A phenylalanine sits in a loop of this bacterial S1 motif domain-containing protein, presenting its ring to the nanobody studied here. The site around it is built largely from strands and loops, and mixes hydrophobic side chains with charged ones. All structures and binding outcomes below come from computation, and none has been measured.

Target sequence: MKRVEEITADIEVGKIYEGRVAKLMDFGAFVNILPGKDGLVHISQISDERVENVSDKLSEGEIVKVKVLEVDKQGRVRLSMKAANE

Starting nanobody: EVQLVESGGGVVQPGGSLRLSCAASGFTISDADMYWYRQAAGIERELIASIVTDGDIWYVDSVKGRFTISRDNSENTMYLQMNSLRAEDTGLYYCARDDGWGSNNANPKEYWGQGTLVTVSS

Structure prediction before any mutation:
Amino acid sequence: MKRVEEITADIEVGKIYEGRVAKLMDFGAFVNILPGKDGLVHISQISDERVENVSDKLSEGEIVKVKVLEVDKQGRVRLSMKAANE
Amino acid sequence: EVQLVESGGGVVQPGGSLRLSCAASGFTISDADMYWYRQAAGIERELIASIVTDGDIWYVDSVKGRFTISRDNSENTMYLQMNSLRAEDTGLYYCARDDGWGSNNANPKEYWGQGTLVTVSS
């Protein structure tokens, strides 16, 4: 089976992953979705309900469903928990 | 090199308004997640607003409805319009850009401006 691009073959925009929360920040959470591949769930993308503090909703090590929104031109993977639950 | 320069701070009475600017150089501001923080004396910096690359916006509850974050890509500048200012809004206001996350994001780096002082006093 042929490989697509090495980077894009591992991560697909629009795909839902179960990832492990690797690190909490005040602006969001980094979530590991594949070995060596983390993306950011921005605080605005955690829930349809307003989130005041990331740590009120998420804990390090927690498994969450996330949808890949985009991989930007710097290779940053942007994730959404909101979109994964639609 | 990446630089962020805040301006627009000053002394204002309660109920007043100020518009802060964050001039970016060394990168295109629409390509980065951008943040406003504030720091009162003796307190750690507080994230108060963000605008991400796709334009999605977030505010902390204490400023929601009073502050408006925006950016002007043609001027490579982010703004914070602050209305209905209160004494508790007094502090140093910083803009920030997250850099160094993506595939190796365990220790993201951040770029910060030097801050602009806002004083709300009667």

Residues are numbered sequentially along each chain, not by an antibody scheme. The loop phenylalanine is target Phe27, and the starting binder meets it with Tyr35 of CDR1, Leu47 of the framework and Asp98 of CDR3. CDR2 lies against target His42 and the helical residues Ile43 and Ser44. Each mutant is made from, and compared with, the best design so far, called the reference.

## Mutant 1: V52L/D98L

Binder Val52 in CDR2 rests against target His42, and Asp98 in CDR3 against target Phe27. Changing both to leucine is predicted to be beneficial, and this mutant becomes the reference. Each leucine keeps its predecessor's partner. Elsewhere, binder Asp99 gains a salt bridge to target Arg76, while binder Asp31 loses one to Lys73. Leucine probably suits an aromatic ring better than a carboxylate does, but the two mutations' effects cannot be separated.

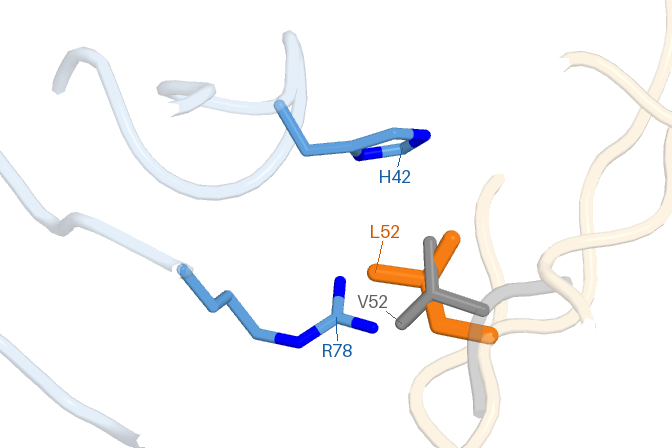
V52L beside target His42 and Arg78, with the old side chain in gray, the new one in orange and target residues in blue. Here and below, any dashes link polar atoms that lie close in one sampled model; the text follows the consensus of the predictions, so the two can differ.

## Mutant 2: T53S

Thr53 in CDR2 hydrogen-bonds to target Arg78. With serine here, predicted binding is improved, and T53S is carried forward. Ser53 bonds to both Arg76 and Arg78, and binder Asp33 adds a salt bridge to Arg76. Removing the methyl group may let the polar tip settle more comfortably among these charged residues.

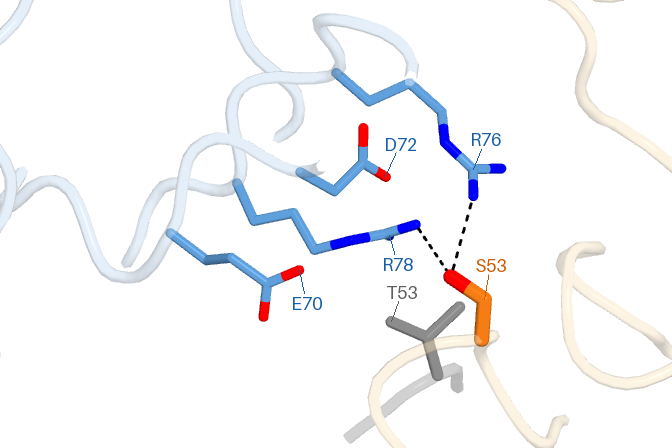
T53S with target Glu70, Asp72, Arg76 and Arg78.

## Mutant 3: D33K

Asp33 in CDR1 forms salt bridges with target Arg76 and Arg78. Lysine in its place is predicted to be strongly deleterious. No reliable binding arrangement emerges, so new contacts cannot be described. The likely cause is that a positive charge now faces arginines that previously had an acidic partner.

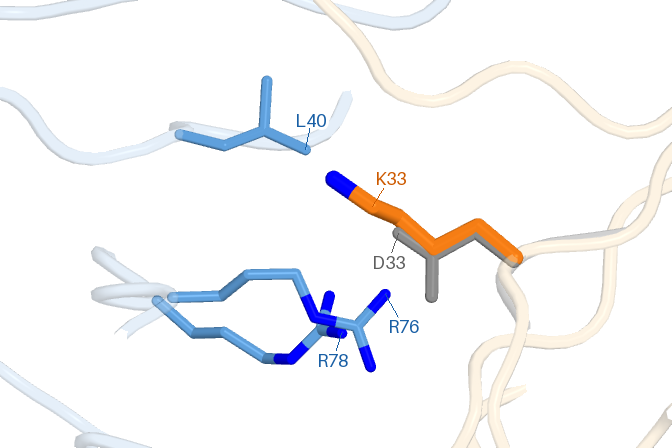
D33K, superimposed on the earlier design's pose, near target Leu40, Arg76 and Arg78.

## Mutant 4: W101S

Trp101 in CDR3 lies across target Phe30, Leu40, Arg76 and Val77. Predicted binding is reduced when it becomes serine. Ser101 only grazes this surface, and binder Asp33 and Ser53 both let go of Arg76. A broad indole ring can cover hydrophobic side chains and the flank of an arginine at once, and serine is presumably too small to do so.

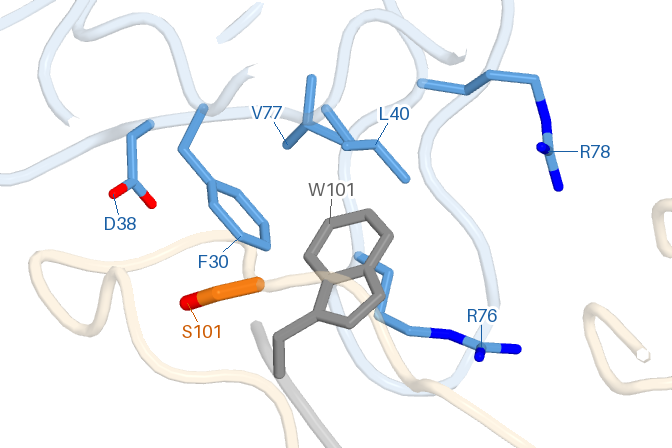
W101S among target Phe30, Asp38, Leu40, Arg76, Val77 and Arg78.

## Mutant 5: Y35L/S103Y

Tyr35 in CDR1 contacts target Phe27 and His42, while Ser103 in CDR3 makes backbone-to-backbone hydrogen bonds with target Asp38 and Gly75. Together, these mutations greatly reduce predicted binding. Leu35 keeps Phe27 but no longer reaches His42, and Tyr103 finds no lasting partner. The smaller side chain at 35, the lost backbone pairing at 103, or both could be responsible.

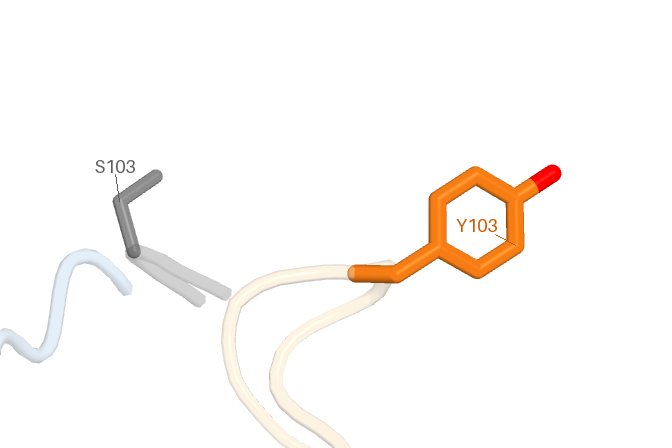
S103Y, with the old binder superimposed on the new pose and no target residue near enough to draw.

## Mutant 6: A32W

Ala32 in CDR1 makes only glancing contact with target Arg76. Tryptophan at this position is predicted to be deleterious. The new ring leans on target Gln74 and Arg76, but binder Asp33, Ser53 and Asp99 all lose their polar links to that arginine. The added bulk seems to disturb more than it contributes.

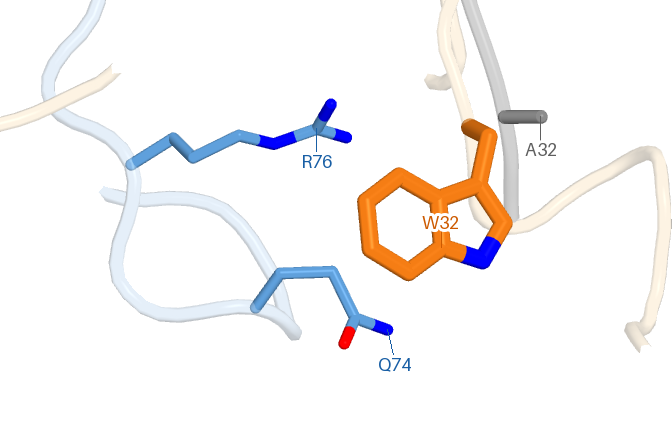
A32W next to target Gln74 and Arg76.

## Mutant 7: D54Y

Asp54 in CDR2 sits near another negative charge, target Glu70. Replacing it with tyrosine reduces predicted binding. Tyr54 settles against target Arg78, while binder Asp33 and Ser53 lose Arg76 and binder Ser103 loses its backbone bond to Asp38. Relieving an apparent repulsion may not pay when the replacement unsettles other contacts.

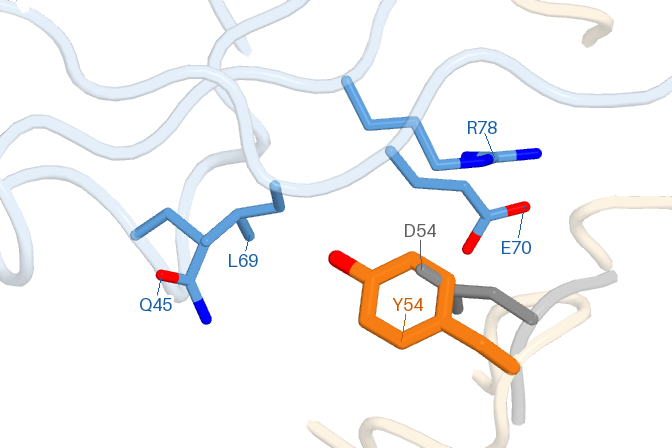
D54Y with target Gln45, Leu69, Glu70 and Arg78.

## Mutant 8: D33E

Binder Asp33, paired with target Arg76 and Arg78, grows by one methylene group and keeps its charge. Predicted binding is sharply reduced. Glu33 still bridges both arginines, but binder Ser53 loses Arg76, and Ser103 loses its backbone bonds to target Asp38 and Gly75. Charge alone appears insufficient: the longer side chain may hold the arginines in a geometry that suits the rest of the interface poorly.

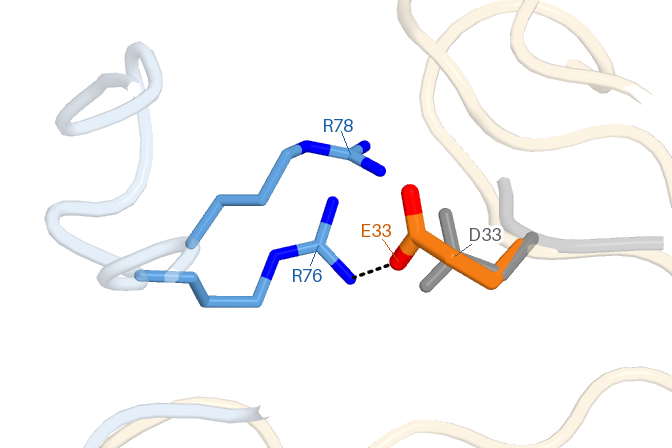
D33E facing target Arg76 and Arg78.

## Mutant 9: W58Y/N104S

Trp58 in CDR2 covers target His42, Ile43 and Ser44, and Asn104 in CDR3 brushes target Gly36 and Lys37. The pair of mutations is predicted to be deleterious. Tyr58 covers the same residues and hydrogen-bonds to the backbone of target Val51, Ser104 skims Gly36, and binder Asp33 loses its bridge to Arg76. These contacts do not clearly explain the result. The smaller ring may bury less surface, but neither mutation is tested alone.

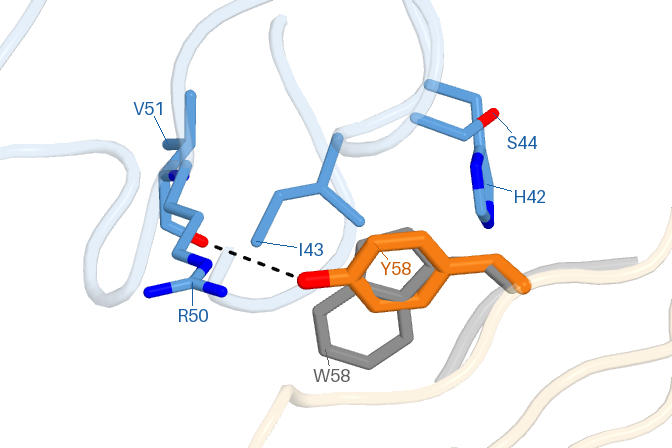
W58Y against target His42, Ile43, Ser44, Arg50 and Val51.

## Mutant 10: W101S/S103L

Both mutations fall in CDR3, where Trp101 spans target Phe30, Leu40, Arg76 and Val77, and the Ser103 backbone pairs with target Asp38 and Gly75. Predicted binding is reduced. Ser101 retains only Phe30, and Leu103 has no persistent contact. Since W101S is deleterious by itself, loss of the indole could account for the outcome, leaving the effect of S103L uncertain.

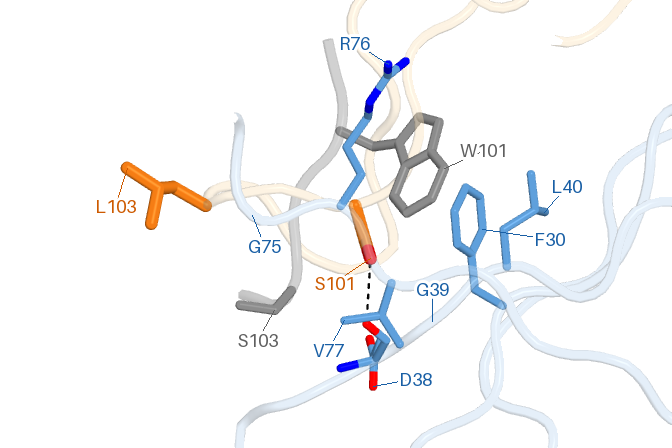
W101S/S103L near target Phe30, Asp38, Leu40, Gly75, Arg76 and Val77.

## Mutant 11: D33T

Threonine replaces binder Asp33, the salt-bridge partner of target Arg76 and Arg78. The mutation is predicted to be highly deleterious, and the binder cannot be placed on the target with confidence. Threonine is close to aspartate in size but branched and uncharged, which suggests that being short and polar is not enough here.

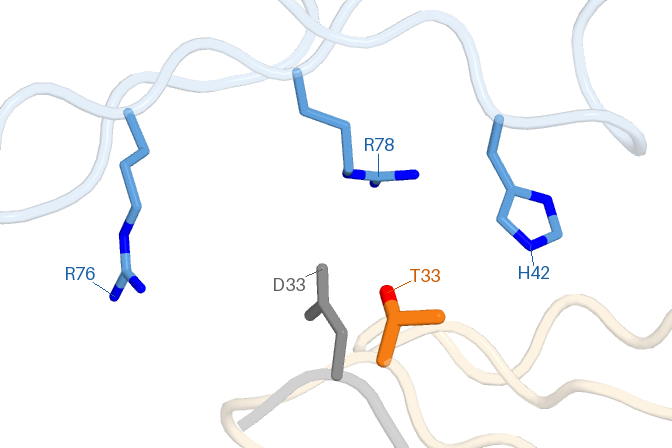
D33T with target His42, Arg76 and Arg78.

## Mutant 12: W101D/A106K

In CDR3, Trp101 and Ala106 both touch target Phe30, and the tryptophan also reaches Leu40, Arg76 and Val77. In the double mutant, predicted binding is greatly reduced. Asp101 keeps just a faint contact with Arg76, and Lys106 lies against target Ala22 and Asp38, so neither covers Phe30. Putting a carboxylate beside a hydrophobic patch is plausibly costly, although the lysine may share the blame.

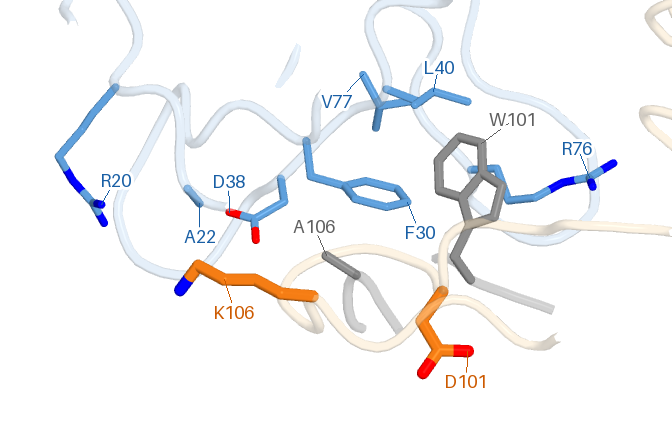
W101D/A106K among target Ala22, Phe30, Asp38, Leu40, Arg76 and Val77.

## Mutant 13: Y35R

Binder Tyr35, whose ring meets target Phe27 and His42, becomes arginine. This is predicted to be strongly deleterious, and no dependable model of the complex results. A flexible, charged side chain is probably a poor substitute for a ring among other rings, a reading consistent with the mutant that contains Y35L.

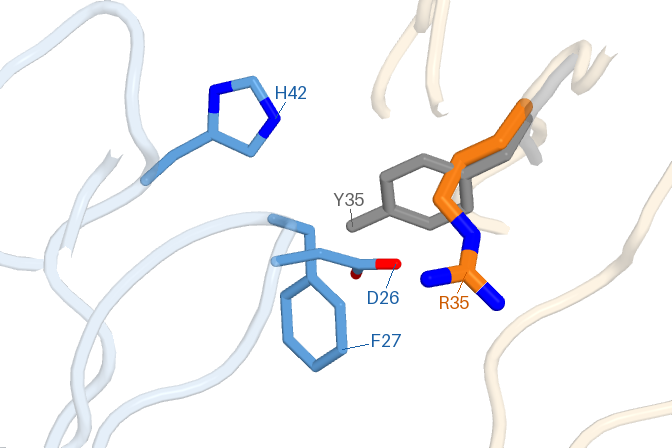
Y35R beside target Asp26, Phe27 and His42.

## Mutant 14: A106W

Ala106 in CDR3 rests on target Phe30. With tryptophan there, predicted binding is essentially unchanged, and the reference keeps alanine. Trp106 retains Phe30, spreads onto target Ala22, Lys23 and Asp38, and hydrogen-bonds to Asp38. The cost of stripping water from charged groups may offset the extra packing, so a wider footprint need not be a better one.

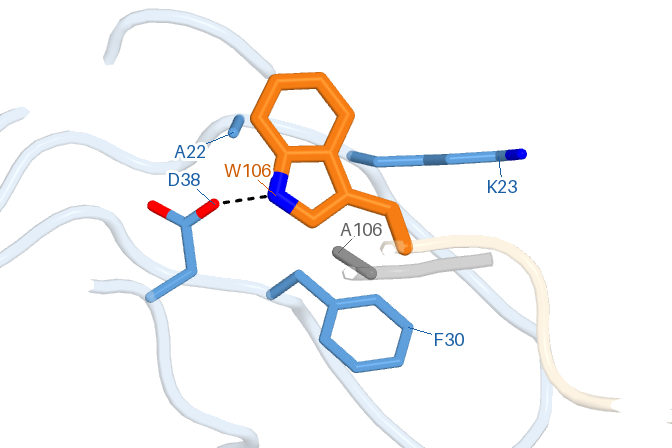
A106W with target Ala22, Lys23, Phe30 and Asp38.

## Mutant 15: P108N

Pro108 in CDR3 nestles against target Phe27 and Phe30. Exchanging it for asparagine is predicted to be deleterious. Asn108 hardly reaches Phe30, and binder Trp101 loses that ring as Ser103 moves onto it. Proline likely supplies both a nonpolar surface and a backbone constraint that keeps the loop in position.

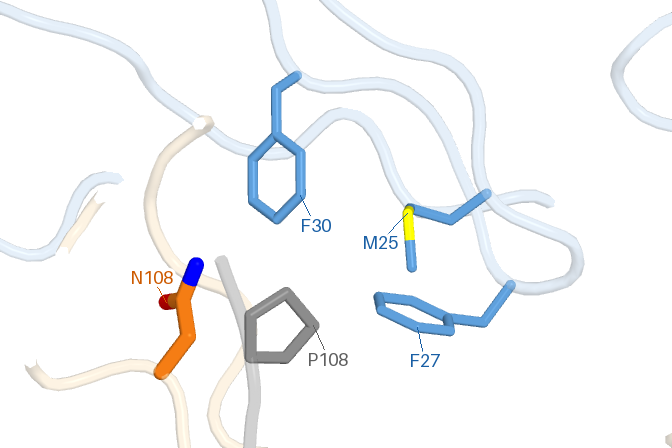
P108N near target Met25, Phe27 and Phe30.

## Mutant 16: D33Q

The carboxylate of binder Asp33, which engages target Arg76 and Arg78, gives way to a longer, neutral amide. Predicted binding is reduced by a wide margin. Gln33 lies against Arg78 without a salt bridge, binder Ser53 loses both arginines, and the backbone of binder Asp31 releases Arg76. Taken with lysine, glutamate and threonine, this suggests that position 33 needs both a negative charge and a short reach.

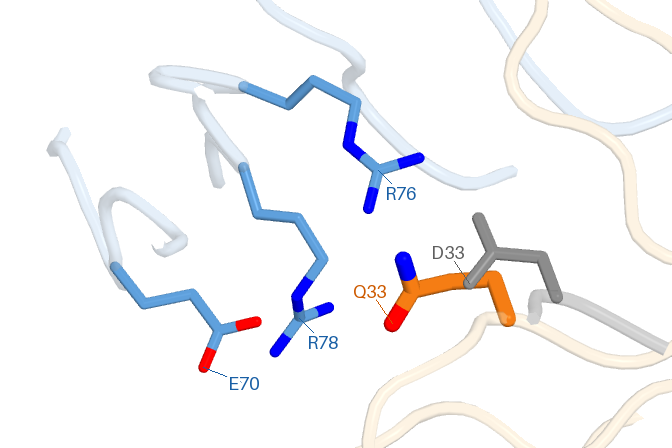
D33Q with target Glu70, Arg76 and Arg78.

## Mutant 17: E110L

Glu110 in CDR3 has no stable contact with the target. Leucine here is predicted to be beneficial, and E110L joins the reference. Leu110 reaches target Phe27, binder Leu98 extends to Phe30, and the backbone of binder Pro108 bonds to Lys23. Fuller hydrophobic cover of the phenylalanines is the likely gain. Binder Asp33 and Asp99 lose their salt bridges to target Arg76, so those bridges appear dispensable, and their loss in earlier mutants is a weak explanation by itself.

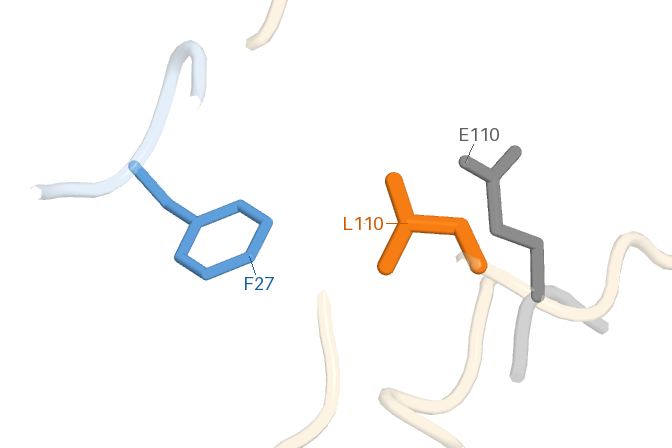
E110L beside target Phe27.

## Mutant 18: W58Q

Binder Trp58, lying over target His42, Ile43 and Ser44, becomes glutamine. Relative to the updated reference, predicted binding is greatly reduced. Gln58 still meets His42 and Ser44 but loses the hydrophobic Ile43. Together with the tyrosine-containing mutant, this points to a preference for a large aromatic surface over the helical segment.

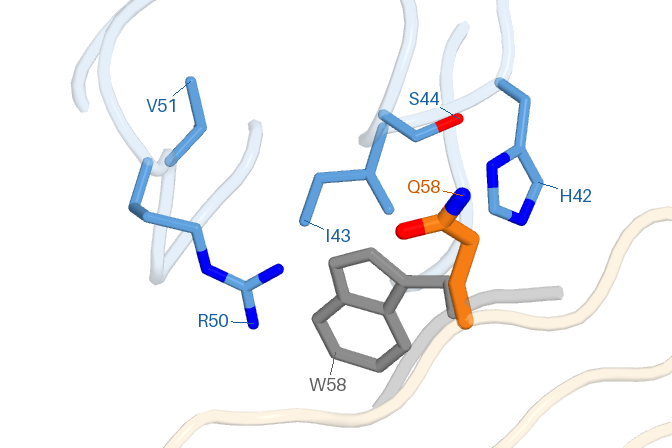
W58Q against target His42, Ile43, Ser44, Arg50 and Val51.

## Mutant 19: S53K

In the current reference, binder Ser53 hydrogen-bonds to target Arg78. Lysine improves predicted binding, and the mutation is kept. Lys53 forms a salt bridge with target Asp72 despite lying near the positive Arg76. Binder Ser103 gains a backbone bond to target Gln74, while binder Asp54 loses a salt bridge to Arg78. As with serine, the advantage may lie in reaching a new polar partner, here an acid accessible to a long side chain.

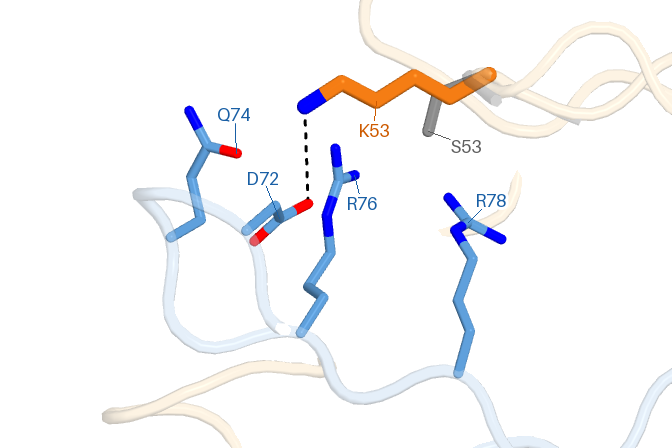
S53K among target Asp72, Gln74, Arg76 and Arg78.

## The final design

The best design overall is mutant 19, which carries V52L/T53K/D98L/E110L relative to the start. Its predicted binding is greatly improved over the starting nanobody, and its interface is modelled with confidence.

Final sequence: EVQLVESGGGVVQPGGSLRLSCAASGFTISDADMYWYRQAAGIERELIASILKDGDIWYVDSVKGRFTISRDNSENTMYLQMNSLRAEDTGLYYCARLDGWGSNNANPKLYWGQGTLVTVSS

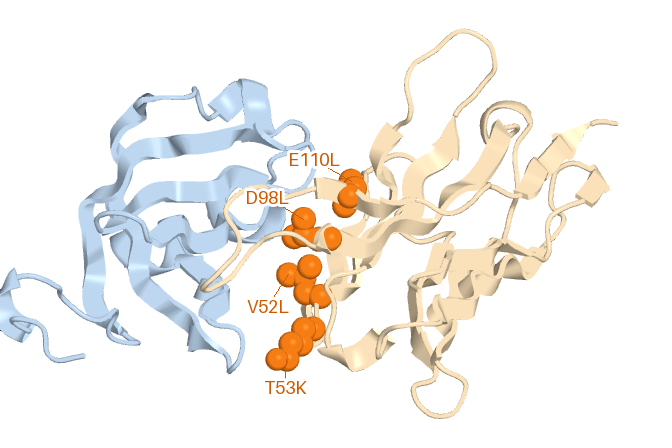
The whole final complex, with the target in pale blue, the binder in pale orange and side chains that differ from the start as orange spheres.

## What this target wants

The predictions favor hydrophobic cover over target Phe27 and Phe30. Binder Tyr35, Leu47, Leu98 and Leu110 surround the first ring, while Leu98, Trp101 and Pro108 meet the second. Tryptophan is preferred at binder position 101, where it also spans target Leu40 and the arginines, and at 58, over target His42, Ile43 and Ser44. Tyrosine is favored at 35 and proline at 108.

At the charged patch, the predictions reward reach as well as sign. Binder position 33 calls for aspartate facing target Arg78, and even glutamate is a poor substitute. At binder position 53, lysine reaching target Asp72 fares best of the residues tried. The framework also contributes, with Tyr37 bonding to target Asp26 and Asp61 pairing with target Arg50, though no mutant tests these contacts.

The predictions disfavor replacing binder Asp33, trading the interface aromatics or Pro108 for polar or charged side chains, and placing bulky rings at binder positions 32 and 54. Extra bulk at 106 is predicted to be neutral. They favor closing nonpolar surface around the target's phenylalanines while keeping the binder's short acid paired with Arg78.